The binder covered a surface of a guanylate kinase-like domain-containing protein from an Acidimicrobiaceae bacterium, where exposed loops met helix ends and a strand.

Target sequence: MIIVISGPGGAGKGTIVRELCEQDSKVTVSRSWTTREPRVDDKDDSYFFVDDATFNKHKDNGGFIECNDFLGSMYGTPMPDSNDERDLILEIDVSGGRQINEKLPEAILIFIDVEDPELRRRLSERGDKSSEIDKRLLEAERERKEAKELNYQIILNNDLVKATKAVNEIICKARL

Starting design, a 77-residue minibinder: QNWNVDDIDENITEEELEEAKREHRRAWRNPERAFRVVEAGGSEADEAASRRAYRYWDRVARYLKRAMELIRERRQQ

Predicted structure:
């Protein structure tokens, strides 16, 4: 089964995904391909870093289930393994979620959200400037509206444990 | 059944929805298998077969999406 997890930066979706994978051996997460340059702060398993030629050949051969451009770099989700019985999480934006909804209509779409005051607080603690925080809050609202149009299931992450449990309950219900 | 979304019956049944789901899951295996052959060093013919399998799967996916929308709208009335 395919599960898309989207949400604004700072909403905690990465932490929820890690917790789900640690708690349930039947759940795994996709590793995206990107053409952006690796950074020193990238985790070893964050991305497959490839050049443009390699990315485009894989894309032309149908190797990606969804692709996006972001800030001049390409990102792609590799074609899932049909022999893997585990539930596969795609941690991607709402634009990628739209592509998944078109190609895999049974995929579960989950949007991890945070109320604006808390999101502002988290971004401020991260050191973002006030003007950048305002832009991120506007982008979060745009994503939230698009997620509703796509019938995303919305989960408020006010409490990590409760939010993780809510996502797990959605996954377990869909297995039936 | 040709899985053309333009031919879908707006009165599609729950049983017909489940058939579309089964065919979409079956159709998915074809492009995935064909891609694995190309990934292992396939020919231009293998690449063409992969694209054909992908197009069929995409057609079934569009039908299924519309079928699910029709059932959802009916349940909300």

The binder's first helix ran from target Glu106, past Met79 to Ser82, to His58 and Asn61. Its second lay against target Gly62, Ile65 and Lys103 to Glu106. All structures and effects on binding were computed rather than measured. Mutated positions are always the binder's.

The first variant changed Leu64 to Tyr and Lys65 to Glu, both second-helix residues resting on target Pro105. With these mutations, the binder was predicted to bind far worse than the starting design. No reliable pose emerged. Either the bulkier ring or the reversed charge might have been responsible.

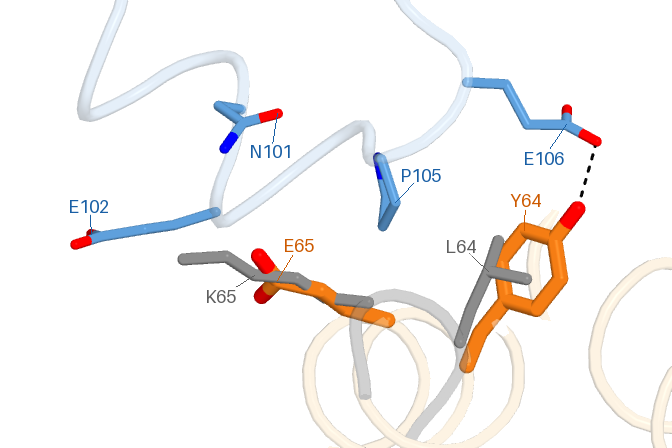
Leu64 to Tyr and Lys65 to Glu near target Asn101, Glu102, Pro105 and Glu106, with old side chains gray, new ones orange and target residues blue. Each close-up shows one of several predicted models, with close polar atoms joined by dashes; the discussion ignores those that don't recur across predictions.

Glu32 to Ile was paired with Met68 to Val. The first-helix glutamate had touched target Met79 and hydrogen-bonded to Ser82, while the second-helix methionine lay on target Pro105 and Glu106. The pair was computed to be strongly destabilizing for binding. The pose became uncertain, perhaps because isoleucine lacks a polar tip or valine lacks reach.

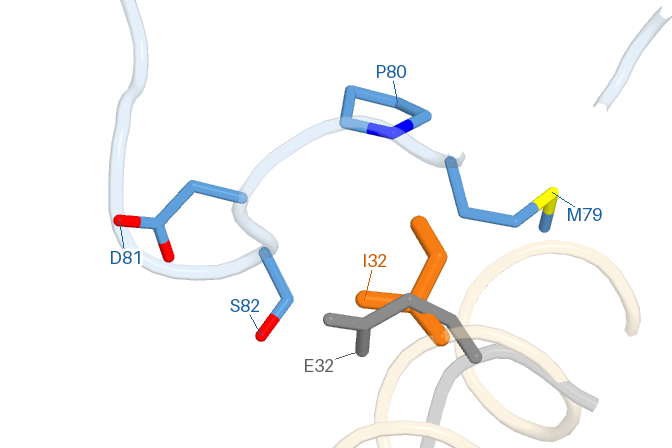
Glu32 to Ile beside target Met79, Pro80, Asp81 and Ser82.

Asn11 to Asp altered a loop residue with no persistent target contact. Predicted affinity came out about even with the current lead, still the starting design, and the mutation was not kept. Aspartate likewise stayed clear of the target.

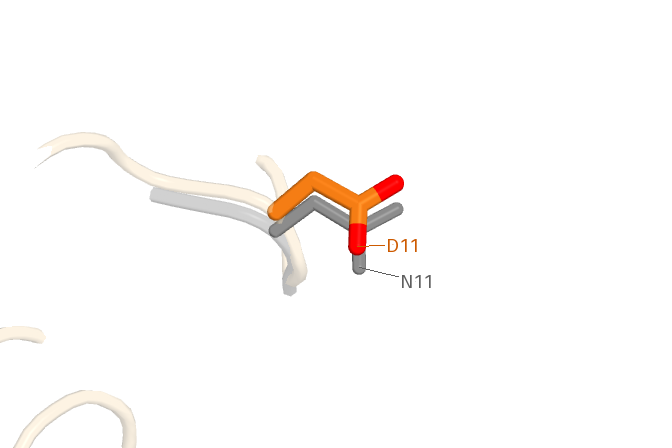
Asn11 to Asp, with no target residue close enough to draw.

Ala61 to Asp replaced a second-helix methyl group that sat against target Lys103. The binder was expected to bind much worse, and could not be placed with confidence. Despite the neighboring lysine, the site may have been too tight for a carboxylate.

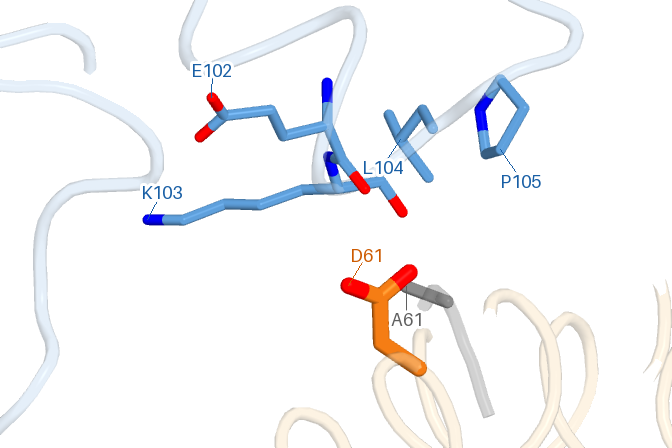
Ala61 to Asp beside target Glu102, Lys103, Leu104 and Pro105.

Arg51 to Phe changed a second-helix residue that made no lasting target contact. It was predicted to be roughly neutral and was set aside. The ring found no steady partner either.

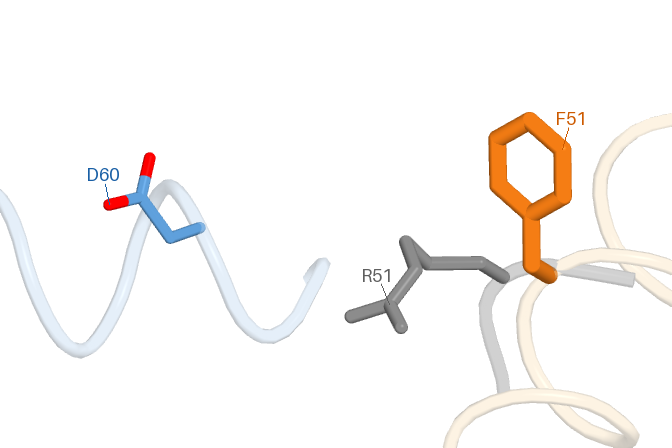
Arg51 to Phe near target Asp60.

Trp28 to Tyr altered a first-helix ring nestled against target Ile65, Met79 and Pro80. Modelled affinity came out ahead, making this the current lead. Tyrosine gave up Ile65 but reached Ser82 and hydrogen-bonded to the Pro80 backbone, while binder Glu32 traded target Met79 for Asp81. The hydroxyl probably helped by anchoring the ring to the loop's exposed backbone.

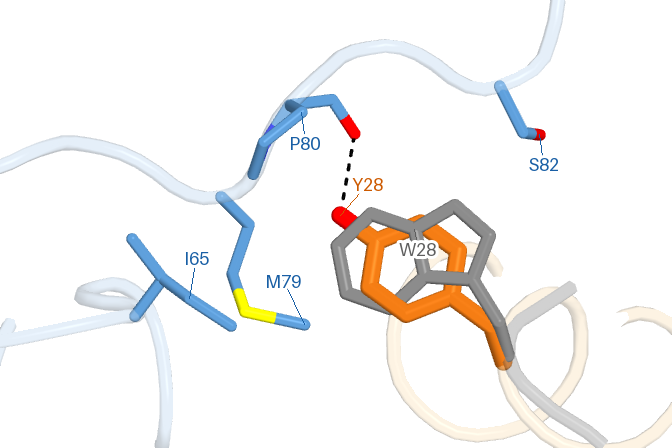
Trp28 to Tyr among target Ile65, Met79, Pro80 and Ser82.

Arg25 to Phe accompanied Glu32 to Pro in the first helix. The arginine had formed a salt bridge with target Glu106, and the glutamate had hydrogen-bonded to target Ser82. Predicted binding was far weaker, with no dependable pose. Both mutations removed polar groups, and proline could also have distorted the helix.

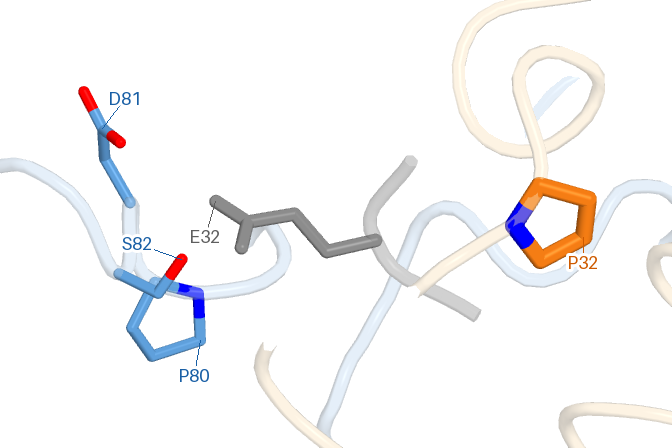
Glu32 to Pro, laid onto the earlier design's pose, beside target Pro80, Asp81 and Ser82.

Glu32 to Gln was combined with Arg72 to Pro. Glu32 had held target Ser82 while lying near the like-charged Asp81, and second-helix Arg72 had only grazed target Asn151. The combination was computed to destabilize binding severely. Yet glutamine kept the Ser82 hydrogen bonds and added one to the target Pro80 backbone. Proline made no steady contact and may have disrupted its helix, although its effect was not isolated.

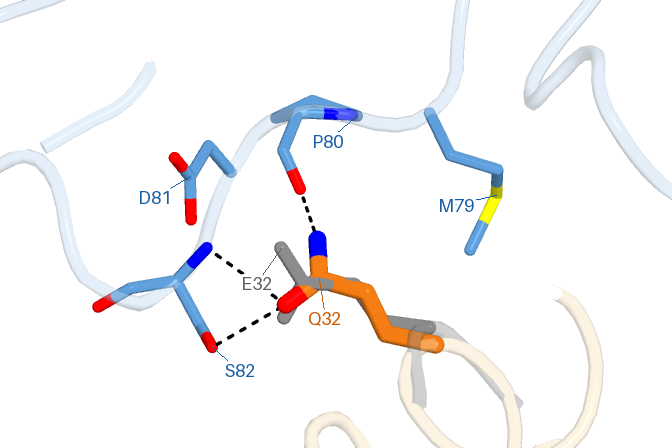
Glu32 to Gln beside target Met79, Pro80, Asp81 and Ser82.

Lys65 to Phe replaced a residue that, in the current lead, lay on target Pro105 and formed a salt bridge with Glu102. Predicted affinity fell far behind. The ring touched target Asn101 and Pro105, and binder Asp58 gained a salt bridge with target Lys103. Losing a flexible, positive side chain near Glu102 may have outweighed these contacts.

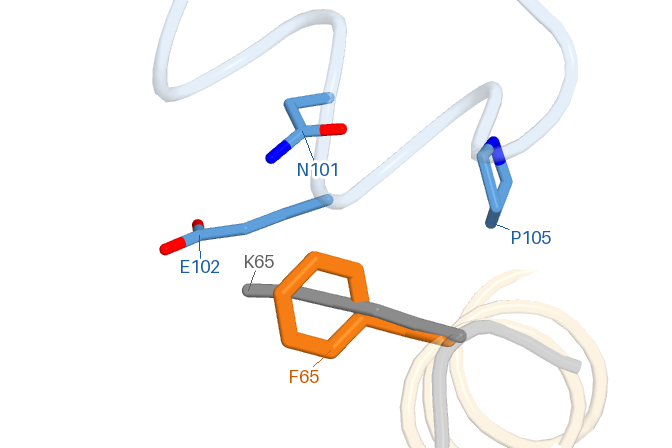
Lys65 to Phe beside target Asn101, Glu102 and Pro105.

Tyr56 to Arg changed a second-helix residue without a steady target partner. The binder was expected to bind better, and this variant became the current lead. Arginine also stayed off the target, but binder Tyr54 gained a hydrogen bond to the target Gly62 backbone, suggesting an indirect effect.

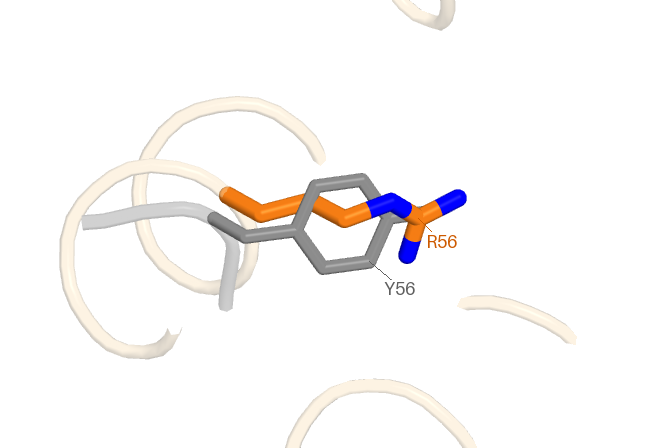
Tyr56 to Arg, with no target residue within drawing distance.

Met68 to Asn altered the side chain lying across target Pro105 and Glu106. It was predicted to be highly destabilizing for binding, and left no trustworthy pose. A short, polar amide probably could not cover the proline ring as methionine had.

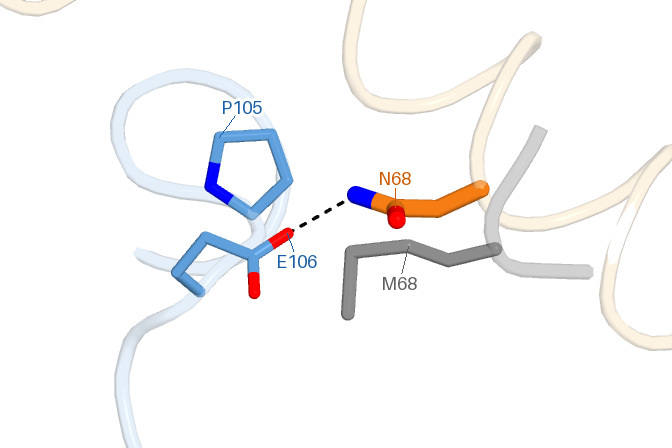
Met68 to Asn beside target Pro105 and Glu106.

Tyr28 to Trp restored the original residue where tyrosine had touched target Met79 and Ser82 and hydrogen-bonded to the Pro80 backbone. Computed affinity came out far behind the current lead. Tryptophan still contacted these residues and added target Leu104, but the hydrogen bond disappeared, suggesting that it mattered more than extra packing.

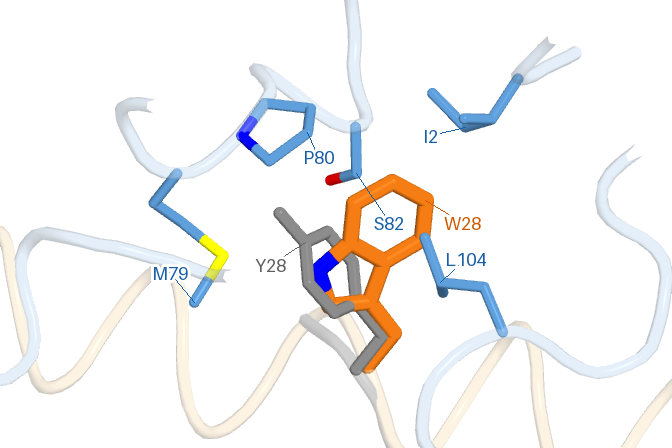
Tyr28 to Trp among target Ile2, Met79, Pro80, Ser82 and Leu104.

Trp57 to Gln was paired with Lys65 to Asn in the second helix. The tryptophan had spanned target Ile65, Met79 and Lys103, and the lysine had rested on target Pro105. The binder was predicted to bind much worse, and its placement became uncertain. Uncovering the target's hydrophobic patch was one possible cause, and shortening residue 65 another.

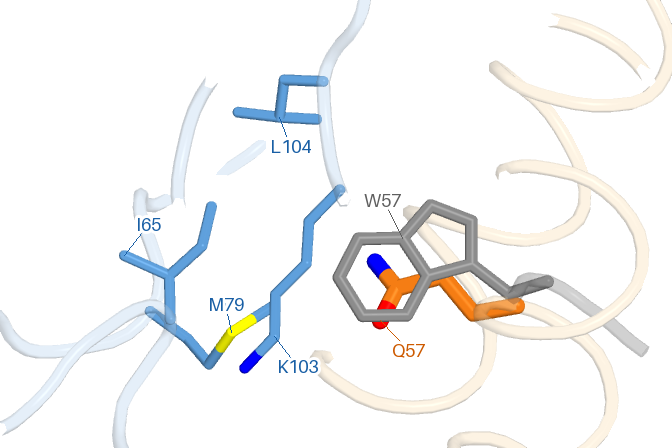
Trp57 to Gln among target Ile65, Met79, Lys103 and Leu104.

Lys65 to Arg and Met68 to Glu changed residues sharing target Pro105, with the methionine also touching Glu106. Together they were modelled as strongly destabilizing for binding, and no reliable pose resulted. Arginine preserved the charge, whereas glutamate might have repelled Glu106, but their effects could not be separated.

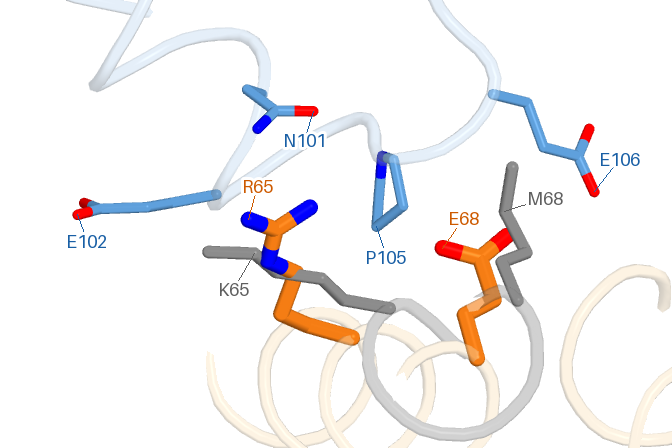
Lys65 to Arg and Met68 to Glu near target Asn101, Glu102, Pro105 and Glu106.

Lys65 to Asn was then tested alone at the contact with target Pro105. Predicted affinity trailed the current lead by a wide margin. Asparagine still touched Pro105 and hydrogen-bonded to the target Asn101 backbone. As with phenylalanine, lysine's length or charge may have been missed, and the earlier Trp57 to Gln pairing therefore said little about Trp57.

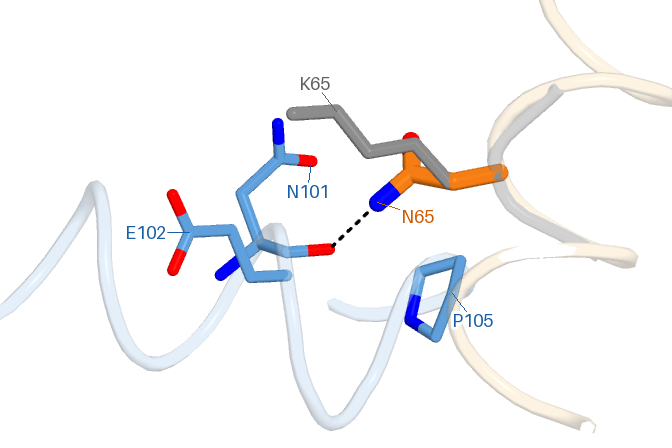
Lys65 to Asn beside target Asn101, Glu102 and Pro105.

Phe35 to Met accompanied Arg72 to Asn. The first-helix ring had covered target His58, Asn61, Gly62 and Gly63, while the arginine brushed target Asn151. Binding was expected to be far weaker. Methionine lost Gly62, asparagine had no steady partner, and binder Tyr54 lost its Gly62 hydrogen bond, although binder Glu47 and Ser50 gained contacts. A flat ring may have suited the glycines better, but neither mutation was tested alone.

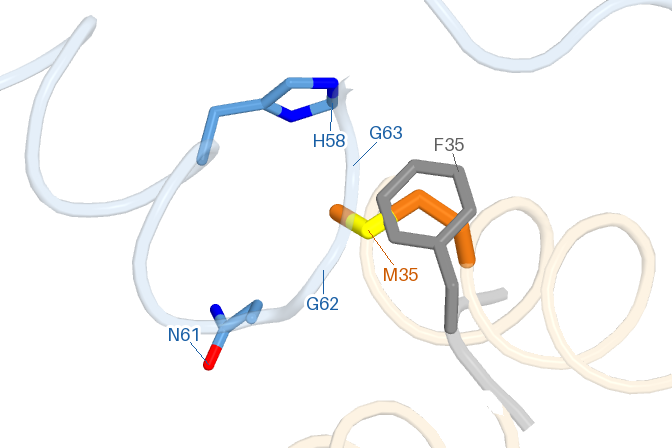
Phe35 to Met against target His58, Asn61, Gly62 and Gly63.

Tyr28 to His was combined with Lys65 to Gln, replacing the hydrogen-bond partner of target Pro80 and a contact with target Pro105. The pair was computed to destabilize binding greatly, leaving the pose unresolved. Histidine may have been too short to reach the backbone, and glutamine lacked lysine's charge.

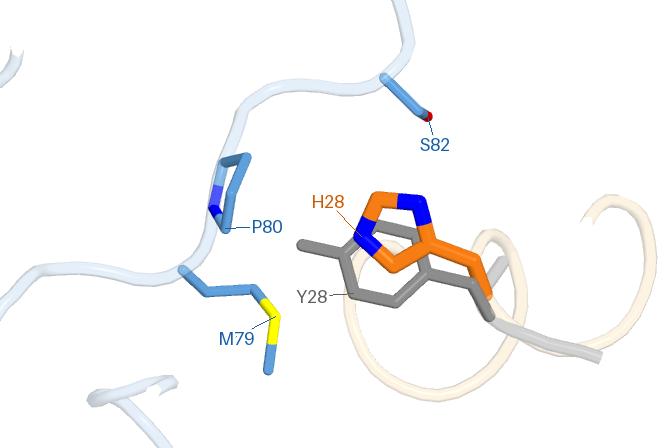
Tyr28 to His beside target Met79, Pro80 and Ser82.

Asn11 to Asp returned alongside Pro31 to Ala in the first helix, neither original residue having held a target contact. Predicted affinity came out ahead, and both mutations were kept. The new residues stayed off the target, but binder Tyr28 gained target Leu104, binder Arg29 reached target Ser82, and binder Arg36 hydrogen-bonded to the target Met79 backbone. Binder Tyr54 left target Gly62. Since Asp11 had appeared neutral in an earlier background, a more regular helix without proline was the likelier explanation, though unproven.

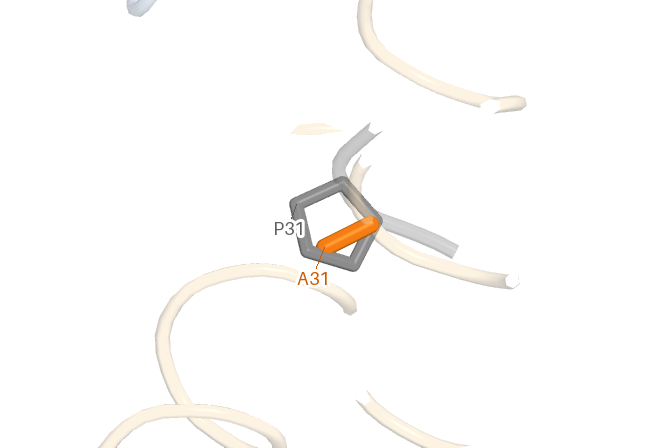
Pro31 to Ala, with no target residue near enough to show.

This variant was the best overall, carrying Asn11 to Asp, Trp28 to Tyr, Pro31 to Ala and Tyr56 to Arg. It was predicted to bind far better than the starting design, through a confidently modelled interface.

Final sequence: QNWNVDDIDEDITEEELEEAKREHRRAYRNAERAFRVVEAGGSEADEAASRRAYRRWDRVARYLKRAMELIRERRQQ

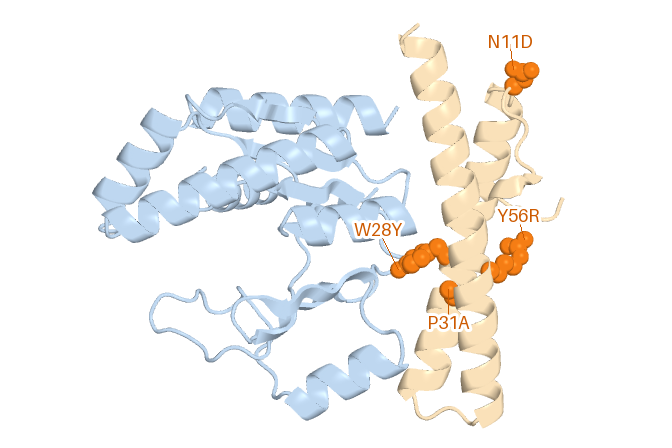
The final complex, with the target pale blue, the binder pale orange and side chains differing from the start as orange spheres.

The predictions favored a binder with tyrosine at position 28 to hydrogen-bond to the target Pro80 backbone, a small residue at 61 against target Lys103, and lysine at 65 and methionine at 68 over target Pro105. Less direct evidence supported binder Phe35 and Trp57 on the target's glycine loop and hydrophobic patch, Leu64 on target Pro105, a polar residue at 32 for target Ser82, and Arg25 opposite target Glu106. Arg56, and probably Ala31, appeared to help without touching the target. The predictions disfavored tryptophan at 28, aspartate at 61, phenylalanine or asparagine at 65, a short polar residue at 68 and, more tentatively, proline within either helix.